# Nanobody recognition of an Rha family regulator

A lone proline, set among strand residues alongside a leucine and a tyrosine, marked the site studied here on an Rha family transcriptional regulator from the Bacillus cereus group.

Target sequence: MSRLQAIQHPVSHLVFLEGNDLVTDSLTVADVFNKRHADVLKSIESLNCSKEFSERNFSLAEYKDAQQKIRPKYLLKRDGLMFWLWDIRVKELLK

Starting nanobody: QVQLQESGGGLVQPGGSLRLSCAASGTISDSSILGWYRQAPGKERELVASIGNKFGTNYAESVEGRFTISRDNVKNTLYLQMNSLKPEDTAMYYCRDMTTDSWGQGTQVTVSS

Here is the predicted structure of the unmutated complex.
Amino acid sequence: MSRLQAIQHPVSHLVFLEGNDLVTDSLTVADVFNKRHADVLKSIESLNCSKEFSERNFSLAEYKDAQQKIRPKYLLKRDGLMFWLWDIRVKELLK
Amino acid sequence: QVQLQESGGGLVQPGGSLRLSCAASGTISDSSILGWYRQAPGKERELVASIGNKFGTNYAESVEGRFTISRDNVKNTLYLQMNSLKPEDTAMYYCRDMTTDSWGQGTQVTVSS
């Protein structure tokens, strides 16, 4: 069940260095790009990239929402985020 | 509304193996993230393993190396292969479509000599 109104987007302080790479998560991506988290998850799962690239740049994780339900999220490295951005830009242009 | 039904549970000796299946009554989306949970008597339900369509798997530390999650998108079926079973694996096992928050009814796994 989704709510379309009054969703409080988190301000991103979840960016961490992993070696020399910045890491973010799909919740932060959803907030920054004004998209529903469920839609971000669907778009990540639908990316057309190699298995090696996917495993290197995306990690499946979980979080507890405000109602204490366990929900999935993705962690993204910089290259994963950049590829995701290019993918959604291409799909918007083809509309 | 998609319904999920687990099967494959039963009684097994320590060190044994079981393969759980979770069949869906309809099409599970390619973008769904799926998981197996378990609940032992007197404990909270815990995530055992999860799987995305393309991006690999995540396992609880207690089962890593012994359990394998997999999915067959053609058959709309989620699997859990459980090897080297221990008495502490005794629980009711549930499948879940974590994206839609849909749950199965559960299948009992009992590991006892």

All structures and effects on binding below came from computation rather than experiment. Residues are numbered sequentially along each chain, without an antibody scheme.

At the start, binder I33 rested on that proline, target P72, and on target L60. CDR2 met target E45, L47, S54 and E62, while CDR3 reached target K69, I70 and P72. Each round edited the baseline, the best design up to that point, and was compared with it.

## CDR2 and the target's helices

Round 1 made K54→I in CDR2 and R96→V in CDR3, and predicted affinity was essentially unchanged. Hydrogen bonds to the backbone of target L47 and I70 disappeared, but I54 settled against target E45 and S54, and binder Y37 took over the bond to I70. Gains may have offset losses, and the starting design remained the baseline.

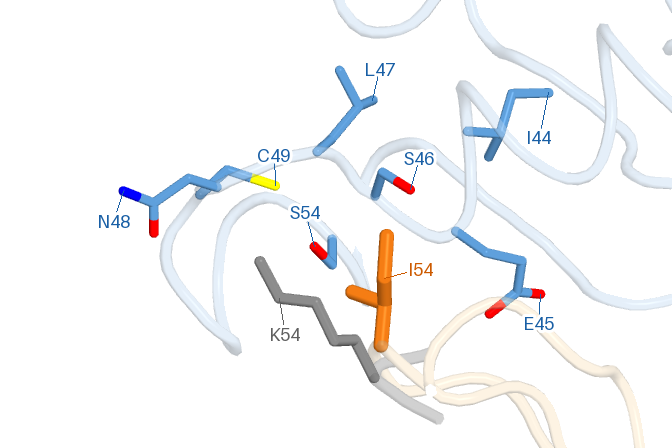
K54→I near target E45, L47 and S54, with the old side chain gray, the new one orange and target residues blue. Here and below, any dashes link polar atoms that lie close in one sampled model; the text goes by what most predictions agree on, which may be fewer bonds.

With G52→Y and F55→S, round 2 gave a poorer predicted binder. G52 had only grazed the target, whereas F55 had leaned on target S54. The variant could not be placed reliably, so its contacts offered no explanation.

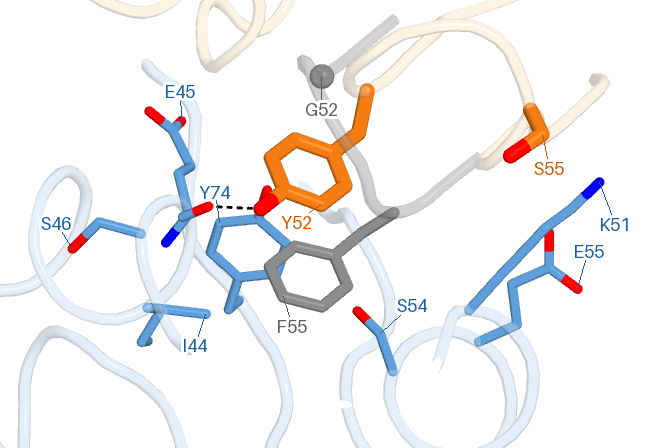
G52→Y and F55→S, with target E45, S54 and Y74.

Round 3 paired G52→Y with F55→R, and predicted affinity rose. The nanobody shifted, giving up some contacts, and Y52 lay against target L41, L60, P72 and Y74. R55 hydrogen-bonded to target S54 and to the backbone of target I44, E45 and L47.

Only position 55 distinguished this design from round 2, so arginine was favored over serine, probably because its long side chain could deliver hydrogen-bond donors to carbonyls exposed at a helix end. Both edits entered the baseline.

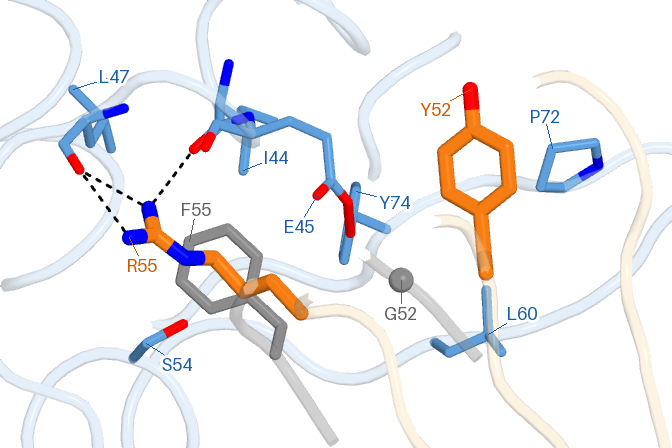
F55→R and G52→Y among target I44, E45, L47, L60, P72 and Y74.

After R55→W and T57→Q in round 4, predicted affinity fell sharply. No dependable binding geometry emerged. T57 had scarcely reached target L60, so the loss of arginine's hydrogen bonds seemed the likelier cause, although the edits were not separated.

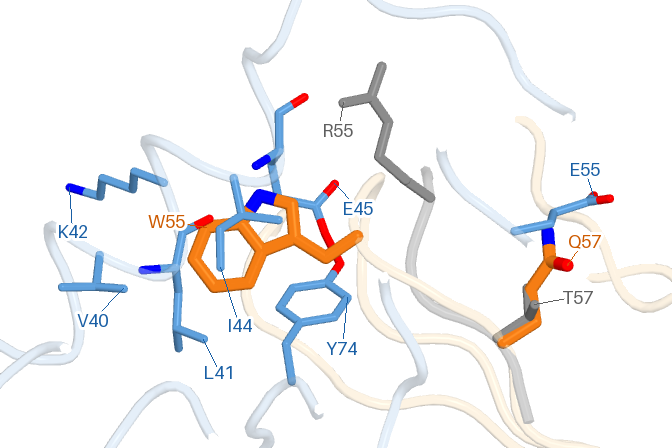
R55→W and T57→Q laid onto the baseline pose, near target I44, E45 and Y74.

Round 5, carrying I33→L and Y52→A, underperformed badly in silico. Its position on the target was uncertain. In the baseline, I33 and Y52 had both touched target P72, and reshaping one while truncating the other may have undone that shared packing.

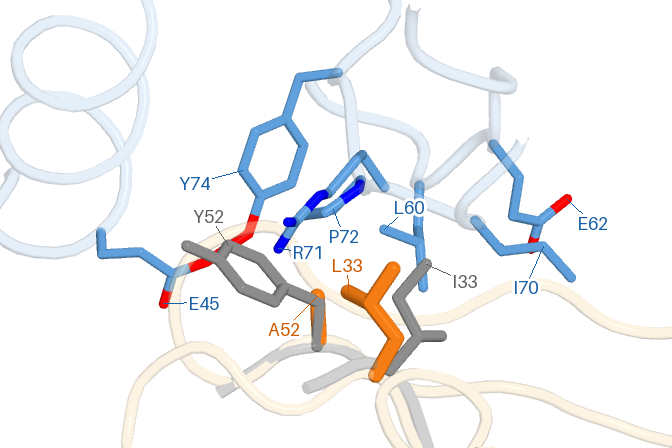
I33→L and Y52→A laid onto the baseline pose, beside target L60, P72 and Y74.

K54→Y and G56→I, in round 6, were expected to reduce affinity greatly. K54 had made little contact, while the backbone of G56 had hydrogen-bonded to target Y74. A branched residue might not have fitted where glycine did, but no trustworthy structure was available to show this.

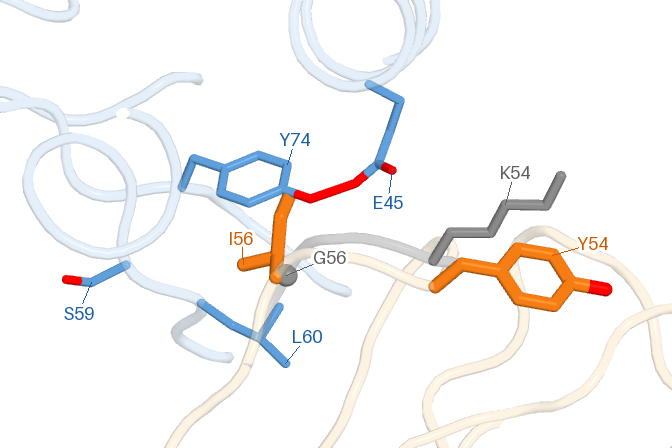
G56→I and K54→Y laid onto the baseline pose, with target E45, L60 and Y74.

## CDR1 and CDR2 across the target's strands

Round 7 introduced I33→M and T57→Y and outperformed the baseline in silico. M33 kept isoleucine's contacts with target R71 and P72, left E62, and added L60 and I70, plausibly through its longer, flexible reach. Y57 formed a backbone-to-backbone hydrogen bond with target L60. Either change could have contributed, and both were carried forward.

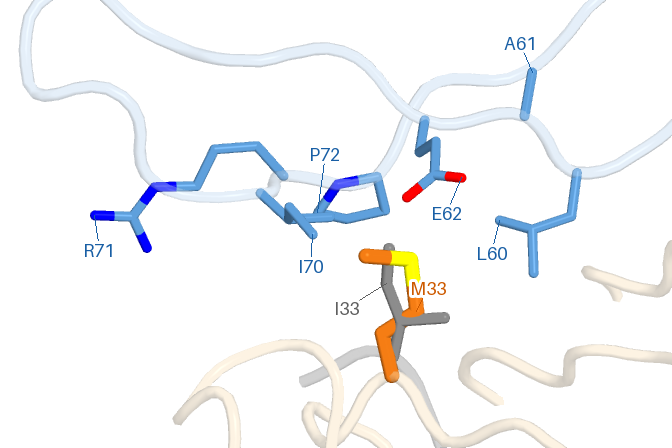
I33→M beside target L60, I70, R71 and P72.

Predicted affinity was much lower in round 8, with M33→I and M98→Q. The restored isoleucine touched target R71 and P72 but missed L60 and I70. In CDR3, Q98 exchanged packing against target I70 for a hydrogen bond to target E62. Both edits thus withdrew nonpolar contact from I70, which the new bond apparently could not repay.

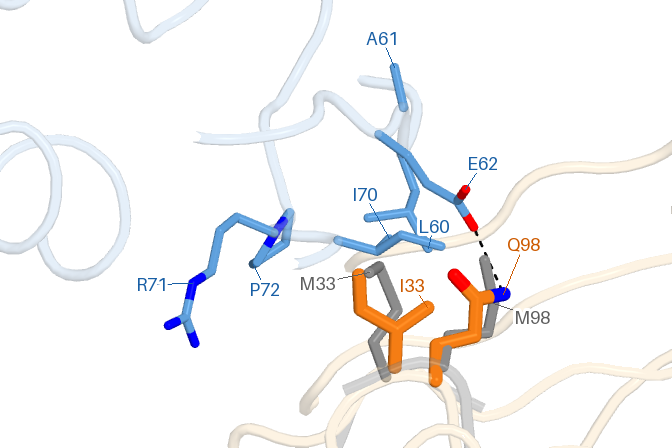
M33→I and M98→Q, with target L60, E62, I70 and P72.

Round 9 made R55→K and R96→K, and predicted affinity fell. Neither lysine held a lasting contact. R96 had been marginal already, but R55 had been extensively engaged, suggesting that positive charge alone could not replace its branched, hydrogen-bonding guanidinium group.

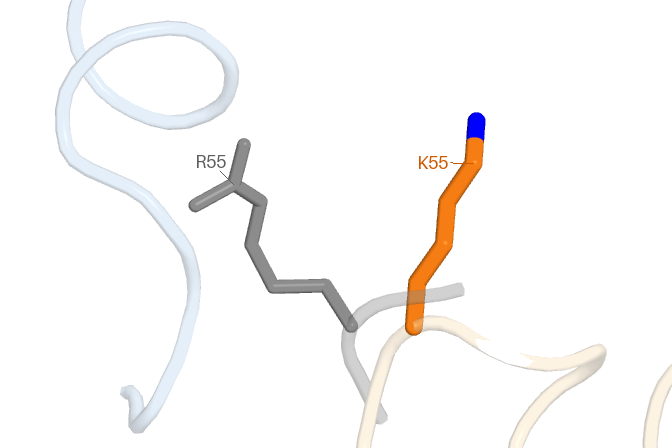
R55→K, with the old binder laid onto the new pose and no target residue close enough to draw.

Y52→L and K54→E made round 10 a poorer predicted binder. L52 still met target L60 and P72 but lacked tyrosine's contact with target Y74. E54 lost the backbone hydrogen bond that K54 had made to target E45, and its negative charge may also have been unwelcome near that glutamate.

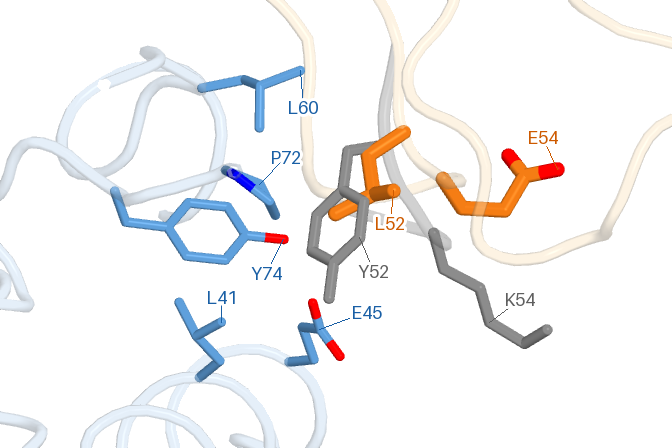
Y52→L and K54→E near target E45, L60, P72 and Y74.

In round 11, M33→F and Y52→W produced a better predicted binder. F33 retained methionine's partners and added target E62, while W52 retained tyrosine's and added target L41. Broad, rigid rings probably covered the largely nonpolar surface around target L60 and P72 more fully. The pair joined the baseline.

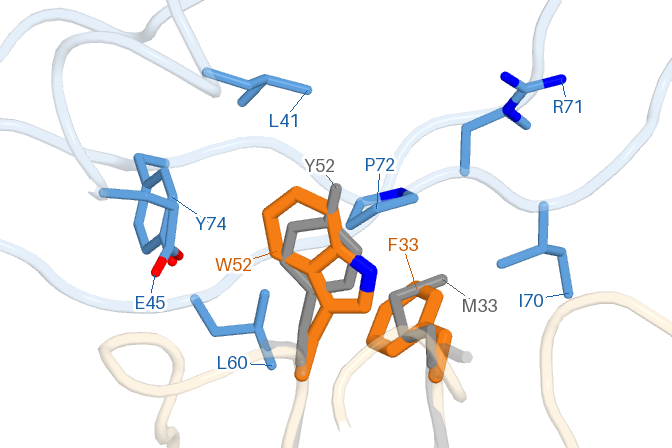
M33→F and Y52→W among target L41, L60, I70, P72 and Y74.

Round 12 tested W52→A and Y57→A, and predicted affinity fell steeply. A52 only skimmed the surface that tryptophan had covered, and A57 lost the backbone bond to target L60. Binder F33 left target E62, I70 and R71 for L41 and Y74, as though moving into the vacancy at the expense of its own site.

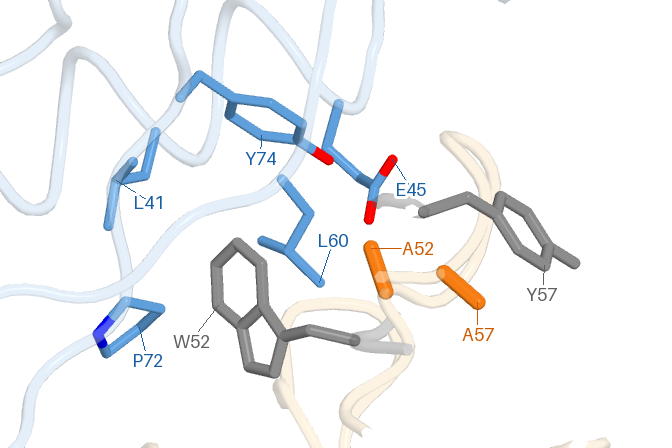
W52→A and Y57→A, with target L41, L60, P72 and Y74.

F33→K with Y57→H, in round 13, yielded a far poorer predicted binder, for which no binding mode could be assigned with confidence. Placing a charge where phenylalanine had covered target L60, I70 and P72 was plausibly costly, though histidine's share remained unknown.

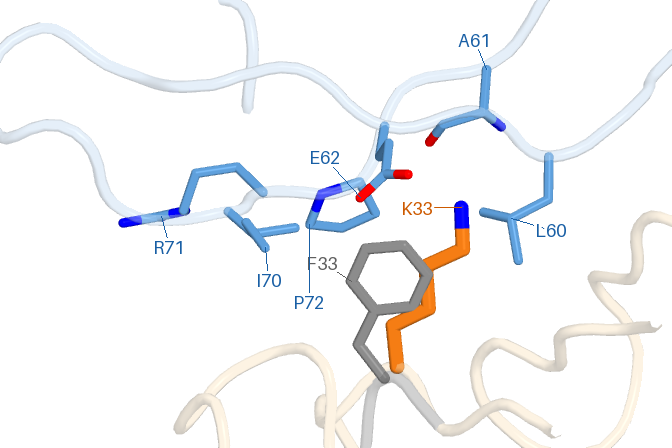
F33→K laid onto the baseline pose, near target L60, E62, I70 and P72.

## The CDR2 turn and its neighbors

Round 14 combined R55→S and R96→K and strongly underperformed in silico. Position 96 remained peripheral. S55 merely brushed target E45 and Y74, and arginine's hydrogen bonds at the helix end were gone, presumably beyond serine's reach.

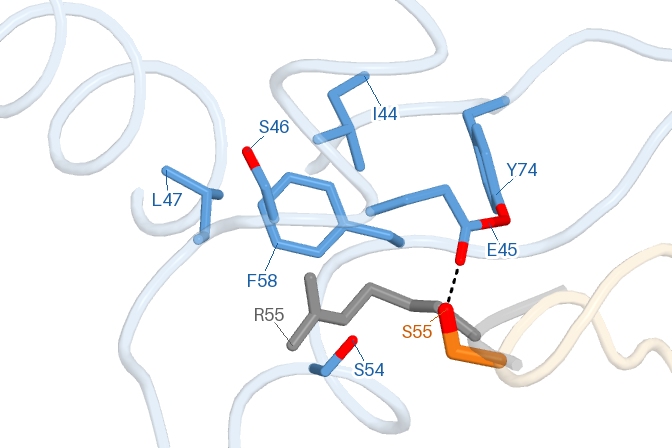
R55→S near target I44, E45, L47, S54 and Y74.

For G56→A and N58→R in round 15, predicted affinity was far lower. G56 had bonded to target Y74 and N58 had rested on target L60, but the variant's arrangement was too uncertain to interpret. As in round 6, the turn may have needed glycine's small size or flexibility, though again a second edit clouded the inference.

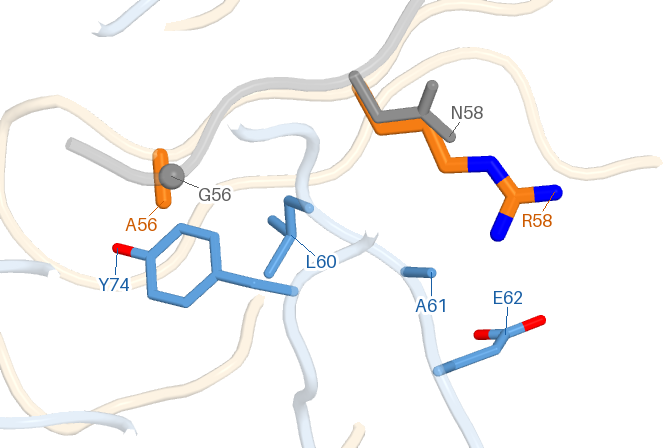
G56→A and N58→R, with target L60, E62 and Y74.

Round 16 made Y57→F and N58→S, and predicted affinity held about level. F57 preserved the backbone bond to target L60, and S58 still lay against that leucine. Neither the tyrosine hydroxyl nor the asparagine amide appeared essential. The baseline stayed as it was.

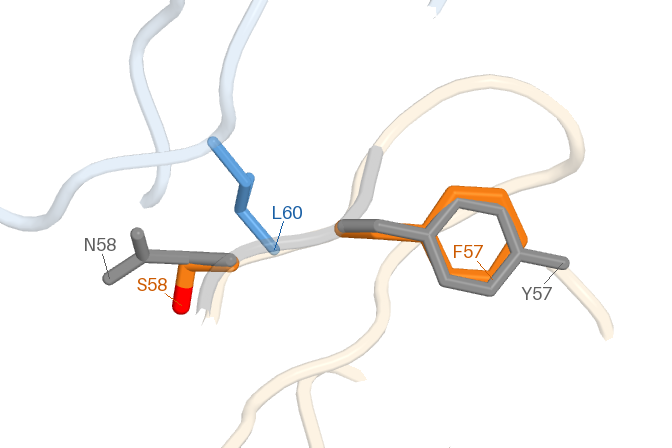
Y57→F and N58→S beside target L60.

## The surface around target L60 and P72

The edits of round 17, W52→S and N53→D, were expected to reduce affinity. S52 hydrogen-bonded to target E45 and Y74 in place of tryptophan's broad packing, and binder F33 again abandoned target E62, I70 and R71. D53 made a backbone bond to target E45 but also brought a like charge close to it. The new bonds apparently did not make up for lost packing and possible repulsion.

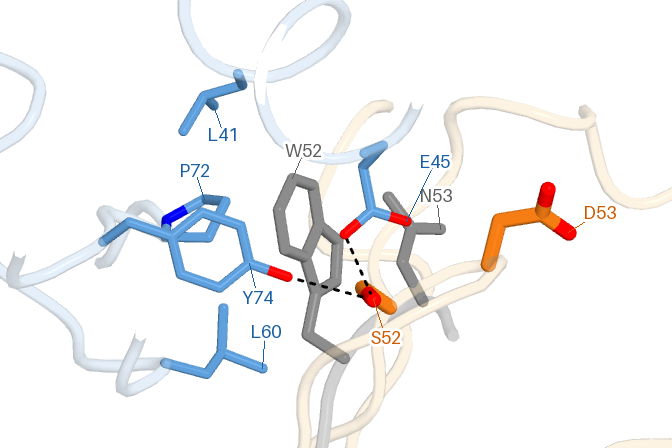
W52→S and N53→D near target E45, L60, P72 and Y74.

With W52→A and Y57→P, round 18 underperformed by a wide margin in silico. The nanobody shifted, A52 made little contact, and F33 lost the same partners as in round 12. The bond to target L60 also vanished. Proline has no backbone hydrogen to donate, but alanine had lost this bond too, so that could not be the whole explanation.

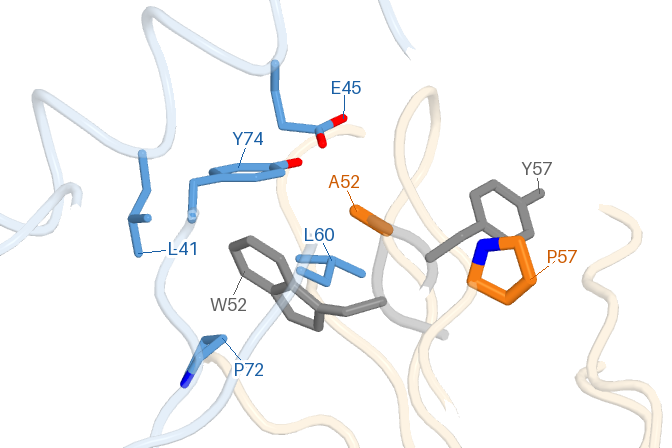
W52→A and Y57→P, with target L41, L60, P72 and Y74.

Round 19 brought F33→I and N58→D, and predicted affinity was much lower. The complex had no reliably defined geometry. Isoleucine may have covered less of the strands than phenylalanine, and aspartate put a charge where N58 had touched nonpolar target L60.

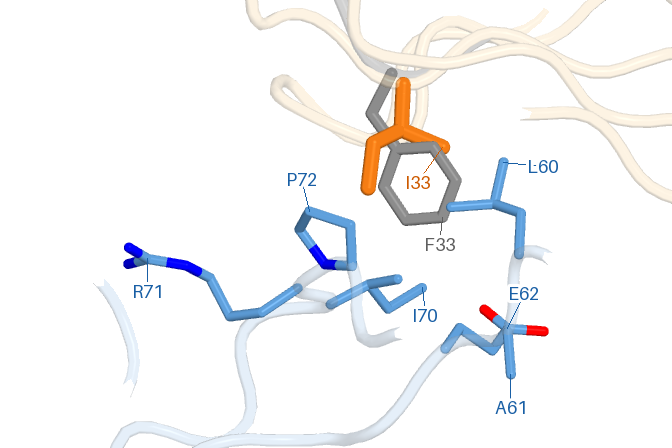
F33→I laid onto the baseline pose, beside target L60, I70, R71 and P72.

## The whole interface

The best design was that of round 11, which differed from the start by I33→F, G52→W, F55→R and T57→Y. Its predicted affinity was far higher than the starting nanobody's, and its interface was modelled with moderate confidence.

Final nanobody: QVQLQESGGGLVQPGGSLRLSCAASGTISDSSFLGWYRQAPGKERELVASIWNKRGYNYAESVEGRFTISRDNVKNTLYLQMNSLKPEDTAMYYCRDMTTDSWGQGTQVTVSS

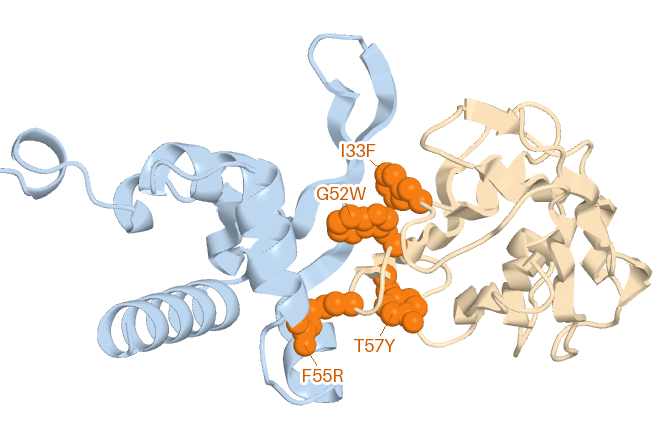
The final complex, with the target pale blue, the binder pale orange and side chains that differ from the start as orange spheres.

The predictions favored large aromatic side chains at binder positions 33 and 52, with phenylalanine and tryptophan sharing the surface around target L60 and P72. At binder position 55 they favored arginine, bonded to the backbone at the end of the target's helix. Binder G56 and an aromatic residue at 57 supplied backbone bonds to target Y74 and L60, while position 58 accepted a small, neutral polar residue.

Designs fared worse when they shrank binder residue 33 or 52, replaced R55 even with lysine, gave position 56 a side chain, or introduced acidic residues near target E45 or L60. Because edits came in pairs, these preferences for individual positions remained largely inferences.